# Designing a minibinder for a PepSY-like protein

The target is the putative beta-lactamase-inhibitor-like PepSY-like domain-containing protein from Sodaliphilus pleomorphus.

Target sequence: MALLGVLAYQTPAIAGNDKPITVRELPARAKQVVNTHFRGKNVAVVTVERQFVGKSYDVVFASGEKLEFDRNGNWTEIDCKKSRVPAALVPSAIKNYVRKNYSGATIVQIEKARSGYEVQLSTGLELTFNKNFKVIDIDT

Starting binder sequence: MKLTLAEKFLIVLEQSIIKAKEEEGLSNAEIIKMVLDMALDFAEYAADKMENGEITEEEVVGQ

Predicted structure:
Amino acid sequence: MALLGVLAYQTPAIAGNDKPITVRELPARAKQVVNTHFRGKNVAVVTVERQFVGKSYDVVFASGEKLEFDRNGNWTEIDCKKSRVPAALVPSAIKNYVRKNYSGATIVQIEKARSGYEVQLSTGLELTFNKNFKVIDIDT
Amino acid sequence: MKLTLAEKFLIVLEQSIIKAKEEEGLSNAEIIKMVLDMALDFAEYAADKMENGEITEEEVVGQ
């Protein structure tokens, strides 16, 4: 998994970089995502993390789903574990590709970066899309 | 000679601008927004660490 390689190159995350905050302290756009697409789920914790280059907000639900947002409240990760990511949050081109090429699979995690998207399917398959929604890597 | 934290940030910022232009295809407006966001993030990070005693002002900006 590429995520392990990324962790190996980062400066150690210091315990205490994540500070608990209230849902009210989330950026408005992040609150809208929580209230619209995760309505009825109990929030277990909200944190803010400040790093040398970057600020992010995490929302963890009691049921285990995790959302990550940038400083402006745009989601950067939606990890629903074994549940389906709400379809409205997934770009249509990505949904169409998965429906056409991997019928029966659901999207259980999606990450968004400036260069594109990384999508994990219920089957364990990981797809990498560039910003034009072309698949550039498929990993198991 | 050791670089201050601000000098290290400027290096990372320059590298990010180059990557945004050459690899990620960001528009000029998107790059400006990215730069502003990164600077604000760094300022908040440095202020938080100085307030908590984890770094000194000298480590951030020099004497």

Every structure and every effect on binding described here comes from calculation rather than experiment.

## The helices opposite target Phe52, Arg71 and Lys19

Problem 1. Binder Asn52, in helix 2, only grazes target Lys19. What does Asn52 to Gln do?

Solution. Predicted binding is essentially unchanged, so the starting design remains the parent, the best design so far and the basis of the next round. Although longer, glutamine also just brushes Lys19.

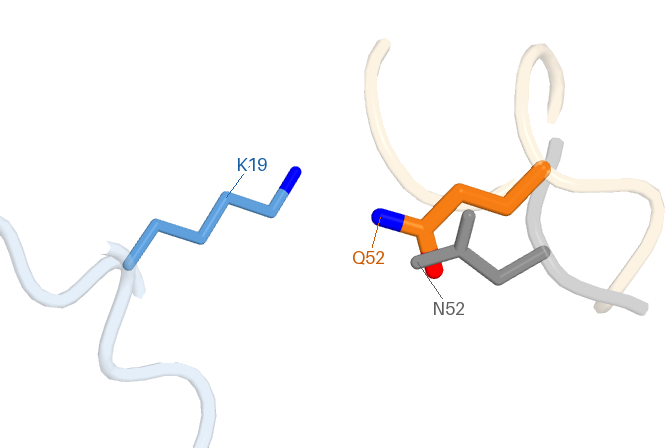
Binder Asn52 to Gln, with the old side chain in gray, the new one in orange and target Lys19 in blue. These views use one predicted model apiece and draw its polar contacts as dashes; a bond that most other predictions lack is treated as absent in the text.

Problem 2. Binder Lys8, in helix 1, makes glancing contact with target Phe52. How does Lys8 to Gln fare?

Solution. It is predicted to be tolerated, and the parent stays. Gln8 rests against Phe52, but binder Val12 leaves that ring and binder Glu24 leaves target Ser115, so gain and loss may cancel.

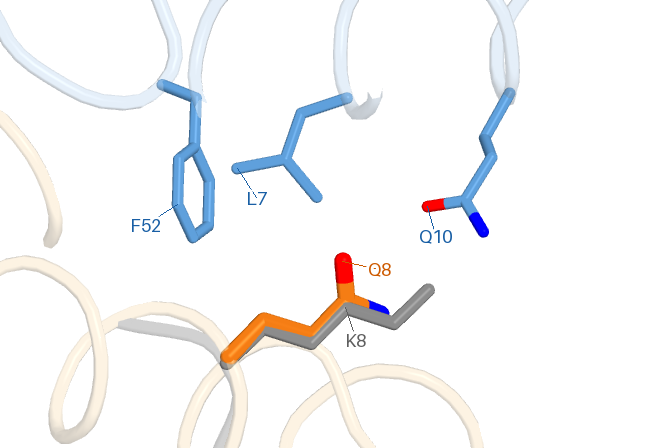
Binder Lys8 to Gln, with target Leu7, Gln10 and Phe52.

Problem 3. Binder Leu5 lies against target Phe52. In helix 2, Asp37 touches target Arg71 and hydrogen-bonds to target Asn72, while Asp48 touches target Arg50 and forms a salt bridge with target Lys19. What follows from Leu5 to Val, Asp37 to Glu and Asp48 to Gly together?

Solution. The variant is a poorer predicted binder and is dropped. It has no reliable placement on the target. Glycine cannot form a salt bridge and tends to weaken helices, which may contribute, but no substitution is isolated.

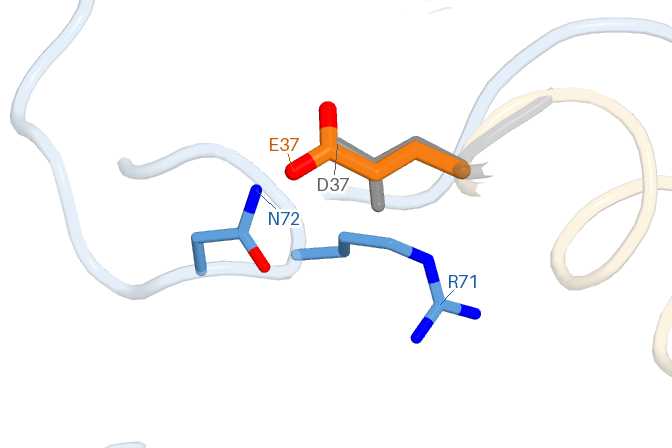
Binder Asp37 to Glu on the parent's pose, with target Arg71 and Asn72.

Problem 4. Binder Phe42, in helix 2, presses against target Phe52, a loop residue. What is the effect of Phe42 to Asn?

Solution. Predicted binding is improved, and the variant becomes the parent. Asn42 hydrogen-bonds to the backbone of target Phe52. Binder Asp41 gains contact with target Val53 and moves its hydrogen bond from the backbone of target Lys55 to that of Gly54, while binder Lys49 loses its bond to target Asn17. A small amide probably suits the loop's exposed backbone better than a bulky ring does.

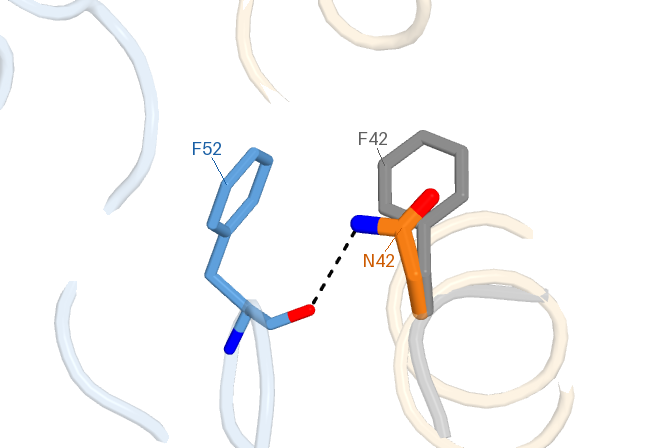
Binder Phe42 to Asn, with target Phe52.

Problem 5. Binder Leu5 touches target Phe52, and binder Asn52 has no lasting partner. Binder Asp41 lies along target Val53, Gly54 and Lys55, bonding to the Gly54 backbone and pairing with target Arg71. How do Leu5 to Val, Asp41 to Asn and Asn52 to Asp perform together?

Solution. They come out ahead in the prediction, and all are carried forward. Val5 still touches Phe52. Asn41 stays against the same stretch of target, hydrogen-bonding to the Val53 backbone and to Arg71, and Asp52 forms a salt bridge with target Lys19. The new polar contacts may explain the gain, but the credit cannot be divided.

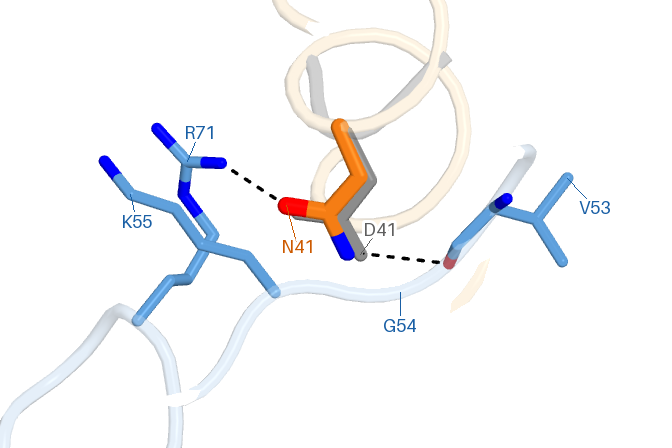
Binder Asp41 to Asn, with target Val53, Gly54, Lys55 and Arg71.

Problem 6. In binder helix 2, Met34 leans on target Arg114, Asn42 bonds to the target Phe52 backbone, and Glu44 forms salt bridges with target Arg50, Lys55 and Arg71. What happens with Met34 to Ile, Asn42 to Tyr and Glu44 to Val?

Solution. The set is strongly disfavored by the calculation and is discarded. No dependable complex emerges. Valine offers the basic cluster no charge, and tyrosine may be too large to keep the backbone bond, though any of the three could be responsible.

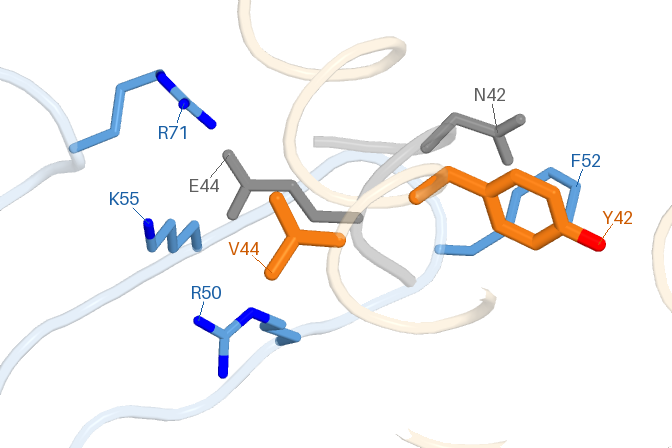
Binder Glu44 to Val and Asn42 to Tyr on the parent's pose, with target Arg50, Phe52, Lys55 and Arg71.

## Helix 1 and the region around target Arg114

Problem 7. In binder helix 1, Lys8 now rests on target Phe52 and Leu10 has no regular target contact. In helix 2, Lys33 skims target Asn72. What results from Lys8 to Gln, Leu10 to Lys and Lys33 to Asp?

Solution. This is a better predicted binder and the new parent. Gln8 touches Phe52, and Lys10 finds no steady partner. Binder Asp33 and Asp37 both form salt bridges with target Arg114, although Asp37 also sits near the like-charged target Asp70. Binder Glu24 loses its bridge to Arg114, and binder Val12 its contact with Phe52. Trading a positive charge for a negative one near the arginine plausibly helps, but that substitution is not tested alone.

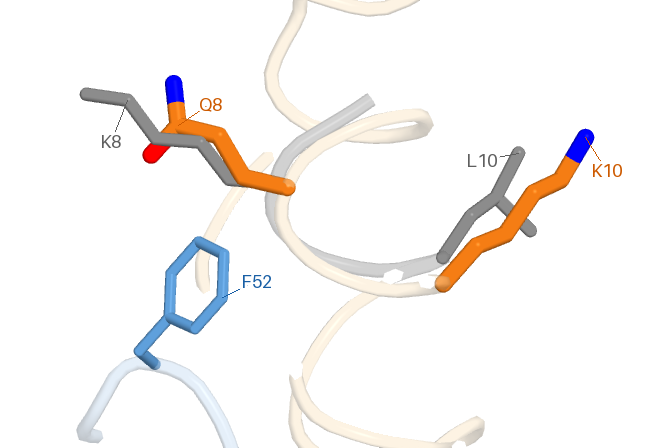
Binder Lys8 to Gln and Leu10 to Lys, with target Phe52.

Problem 8. Binder Glu24, at the end of helix 1, sits against target Ser115. What does Glu24 to Gln do?

Solution. Predicted binding is sharply reduced, so Glu24 stays. The variant's position on the target is uncertain. Glutamine keeps roughly the same shape, which suggests that the charge matters near target Arg114 and Lys131 even without a steady salt bridge.

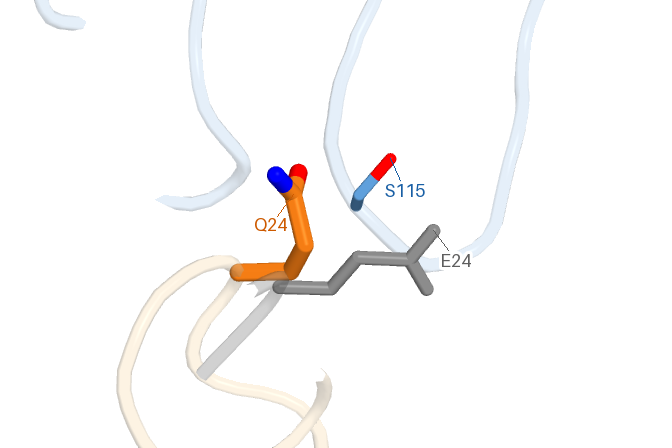
Binder Glu24 to Gln on the parent's pose, with target Ser115.

Problem 9. Binder Met34, in helix 2, lies against target Arg114. How does Met34 to Asp compare?

Solution. It comes out far behind in the prediction and is not kept. Asp34 retains the contact and adds a salt bridge to Arg114, while binder Asp48 gains contact with target Arg50 and binder Asp52 pairs with target Lys19. However, binder Asp37 loses its bridge to Arg114, and binder Gly25 its backbone hydrogen bond to target Lys131. Another acid beside Asp33 and Asp37 may simply compete for the same arginine.

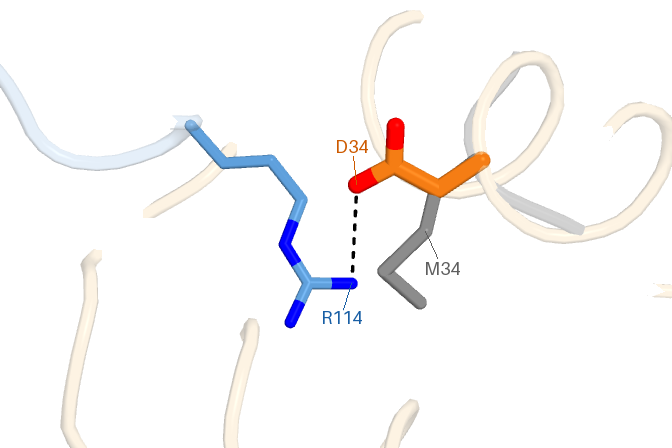
Binder Met34 to Asp, with target Arg114.

Problem 10. Binder Phe9, in helix 1, nestles against target Phe52 and Val53. What comes of Phe9 to Ile?

Solution. The substitution is predicted to be very damaging, and Phe9 is retained. No trustworthy binding arrangement is found. Isoleucine is also hydrophobic, but probably lacks the reach and flat surface that this loop needs.

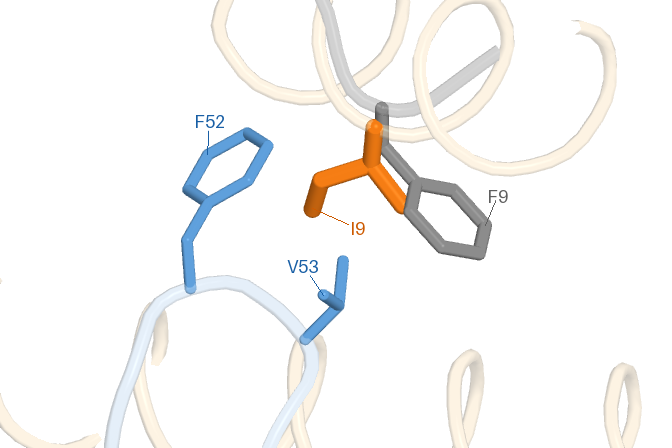
Binder Phe9 to Ile on the parent's pose, with target Phe52 and Val53.

Problem 11. Binder Glu22, in helix 1, has no persistent contact with the target. What is the effect of Glu22 to Asn?

Solution. The result is a much poorer predicted binder, and the parent stands. The variant cannot be placed with confidence, and the parent's contacts do not explain why. Asparagine's low helix propensity is one possible cause.

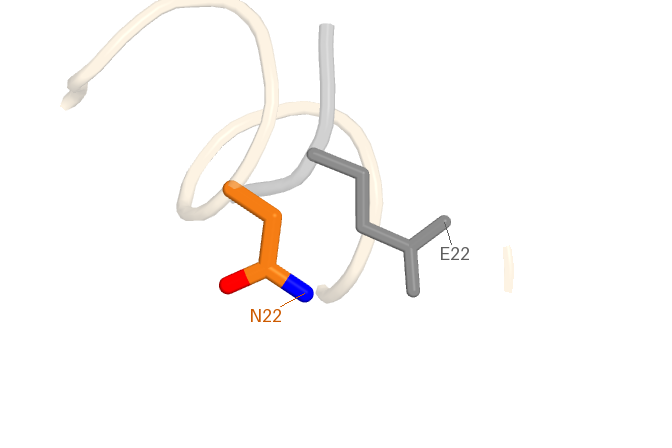
Binder Glu22 to Asn on the parent's pose, with no target residue near enough to draw.

Problem 12. Binder Glu24 touches target Ser115, whereas binder Glu22 and, in helix 2, Ala46 lack steady target partners. How do Glu22 to Asn, Glu24 to Gln and Ala46 to Val fare together?

Solution. The calculation heavily disfavors them, and none is kept. The binding mode is unresolved. The first two are each very costly alone, so nothing can be concluded about Val46.

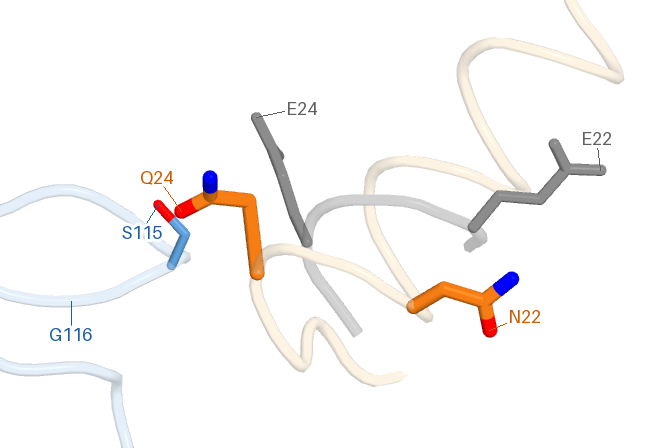
Binder Glu24 to Gln and Glu22 to Asn on the parent's pose, with target Ser115 and Gly116.

## Target Lys19 and the Phe52 loop

Problem 13. In the current parent, binder Asp52 in helix 2 has no stable target contact. What does reversing its charge with Asp52 to Lys do?

Solution. Predicted binding is about the same, and the parent is retained. Lys52 has no steady partner either. Binder Asp48 loses its salt bridge to target Lys19 and gains contact with target Arg50. As in round 1, this binder position appears permissive.

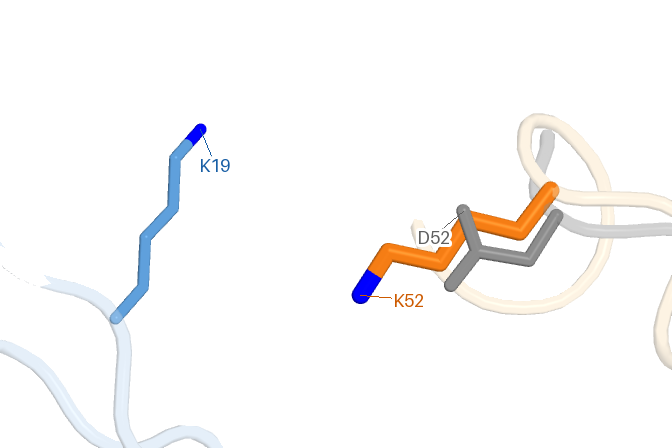
Binder Asp52 to Lys, with target Lys19.

Problem 14. Binder Asn42 hydrogen-bonds to the backbone of target Phe52. What happens with Asn42 to Leu?

Solution. Predicted binding is greatly reduced, so Asn42 remains. The model gives no reliable pose. Leucine is similar in size, but its side chain cannot hydrogen-bond. Together with round 4, this suggests that the amide is worth more here than hydrophobic contact.

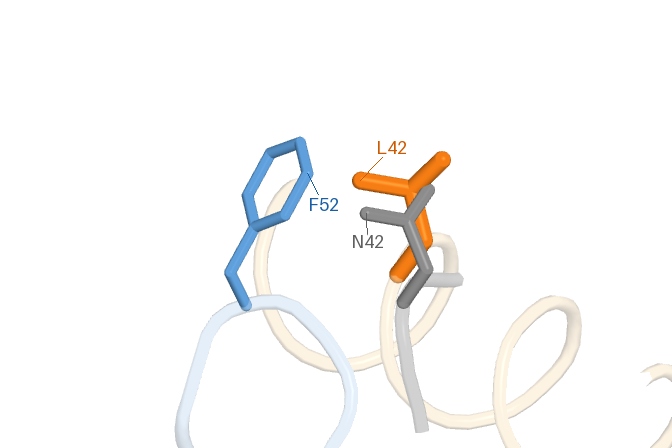
Binder Asn42 to Leu on the parent's pose, with target Phe52.

Problem 15. Binder Leu26, in the loop between the helices, touches target Arg114. Binder Asn42 bonds to the target Phe52 backbone, and binder Lys49 brushes target Asn17. What follows from Leu26 to Thr, Asn42 to Ile and Lys49 to Leu?

Solution. The variant falls far behind in the prediction and is set aside. Its contacts cannot be assigned reliably. Round 14 suggests that losing Asn42 could be enough, though the other substitutions may contribute.

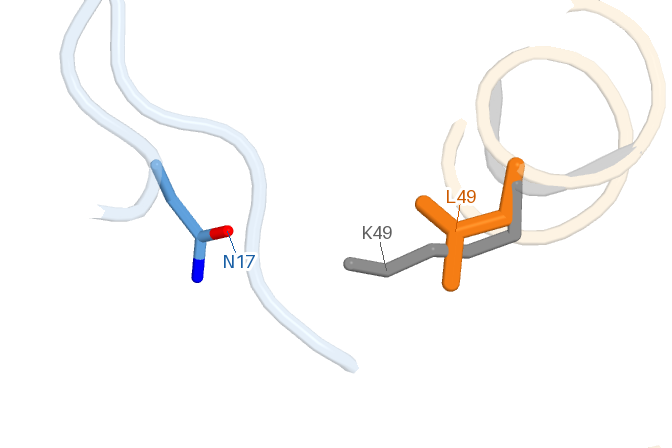
Binder Lys49 to Leu on the parent's pose, with target Asn17.

Problem 16. Binder Val5, early in helix 1, rests on target Phe52. How does Val5 to Asn perform?

Solution. It is predicted to be severely damaging, and Val5 stays. No convincing complex is modelled. Both leucine and valine can sit against the target ring, so this position probably needs a nonpolar side chain.

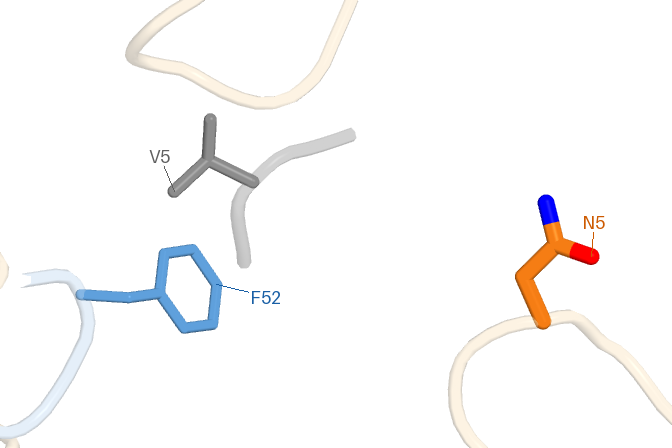
Binder Val5 to Asn on the parent's pose, with target Phe52.

## The target's arginine patches

Problem 17. Binder Leu26 lies against target Arg114. What does Leu26 to Phe do?

Solution. The calculation finds it tolerated, with no clear gain, so the parent is unchanged. Phe26 keeps the contact, but the binder shifts. Its Glu24 and Gly25 make backbone hydrogen bonds to Arg114 in place of their respective contacts with target Ser115 and Lys131, and its Glu30 switches a salt bridge from Lys131 to Arg114. These exchanges seem to balance.

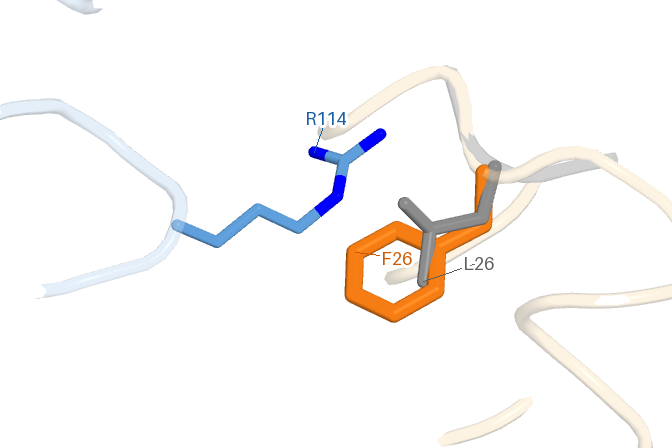
Binder Leu26 to Phe, with target Arg114.

Problem 18. Binder Glu44, in helix 2, forms salt bridges with target Arg50, Lys55 and Arg71. What results from Glu44 to Gln?

Solution. The variant is a far poorer predicted binder and is rejected. It finds no well-defined place on the target. A neutral amide probably cannot replace a carboxylate amid these positive charges, which also fits the result with valine in round 6.

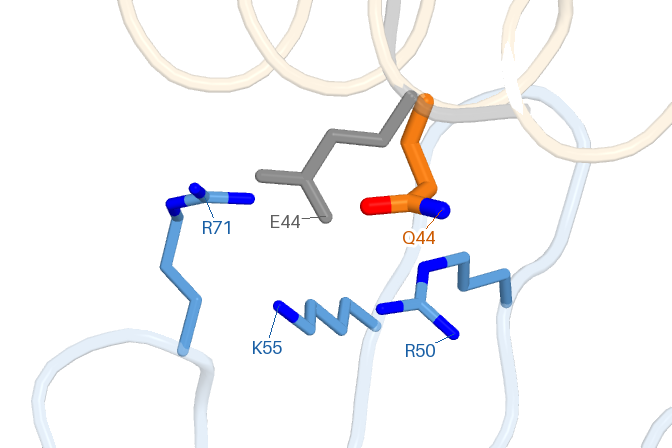
Binder Glu44 to Gln on the parent's pose, with target Arg50, Lys55 and Arg71.

## The whole interface

The best design is the parent from round 7, a far better predicted binder than the start, with a confidently modelled interface. It carries Leu5 to Val, Lys8 to Gln, Leu10 to Lys, Lys33 to Asp, Asp41 to Asn, Phe42 to Asn and Asn52 to Asp.

Final binder sequence: MKLTVAEQFKIVLEQSIIKAKEEEGLSNAEIIDMVLDMALNNAEYAADKMEDGEITEEEVVGQ

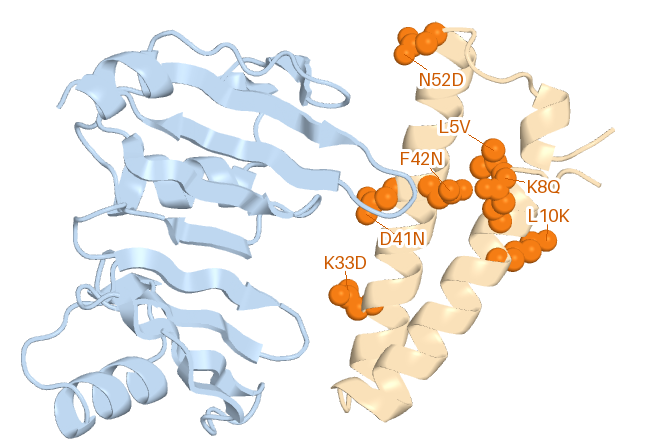
The final complex, with the target in pale blue, the binder in pale orange and side chains that differ from the start as orange spheres.

At the target's Phe52 and Val53, the predictions favor nonpolar cover for the side chains and polar partners for the backbone. The binder supplies the cover with an aliphatic residue at position 5 and aromatic rings at 9 and 45, the latter untested. Asparagines at 41 and 42 supply the hydrogen bonds, with the clearer evidence at 42.

Opposite the target's basic patches, the predictions favor well-placed acids. Binder Glu44 meets target Arg50, Lys55 and Arg71. Around target Arg114, the favored binder combines Glu24, Asp33 and Asp37 with hydrophobic contact from Met34 and a leucine or phenylalanine at 26. Binder positions 8 and 52 accept the polar alternatives tried.

The calculations argue against neutralizing binder Glu24 or Glu44, making position 5 polar or 42 hydrophobic, shrinking Phe9, or adding an acid at 34. They also disfavor asparagine at 22, so a residue without target contacts is not necessarily free to change.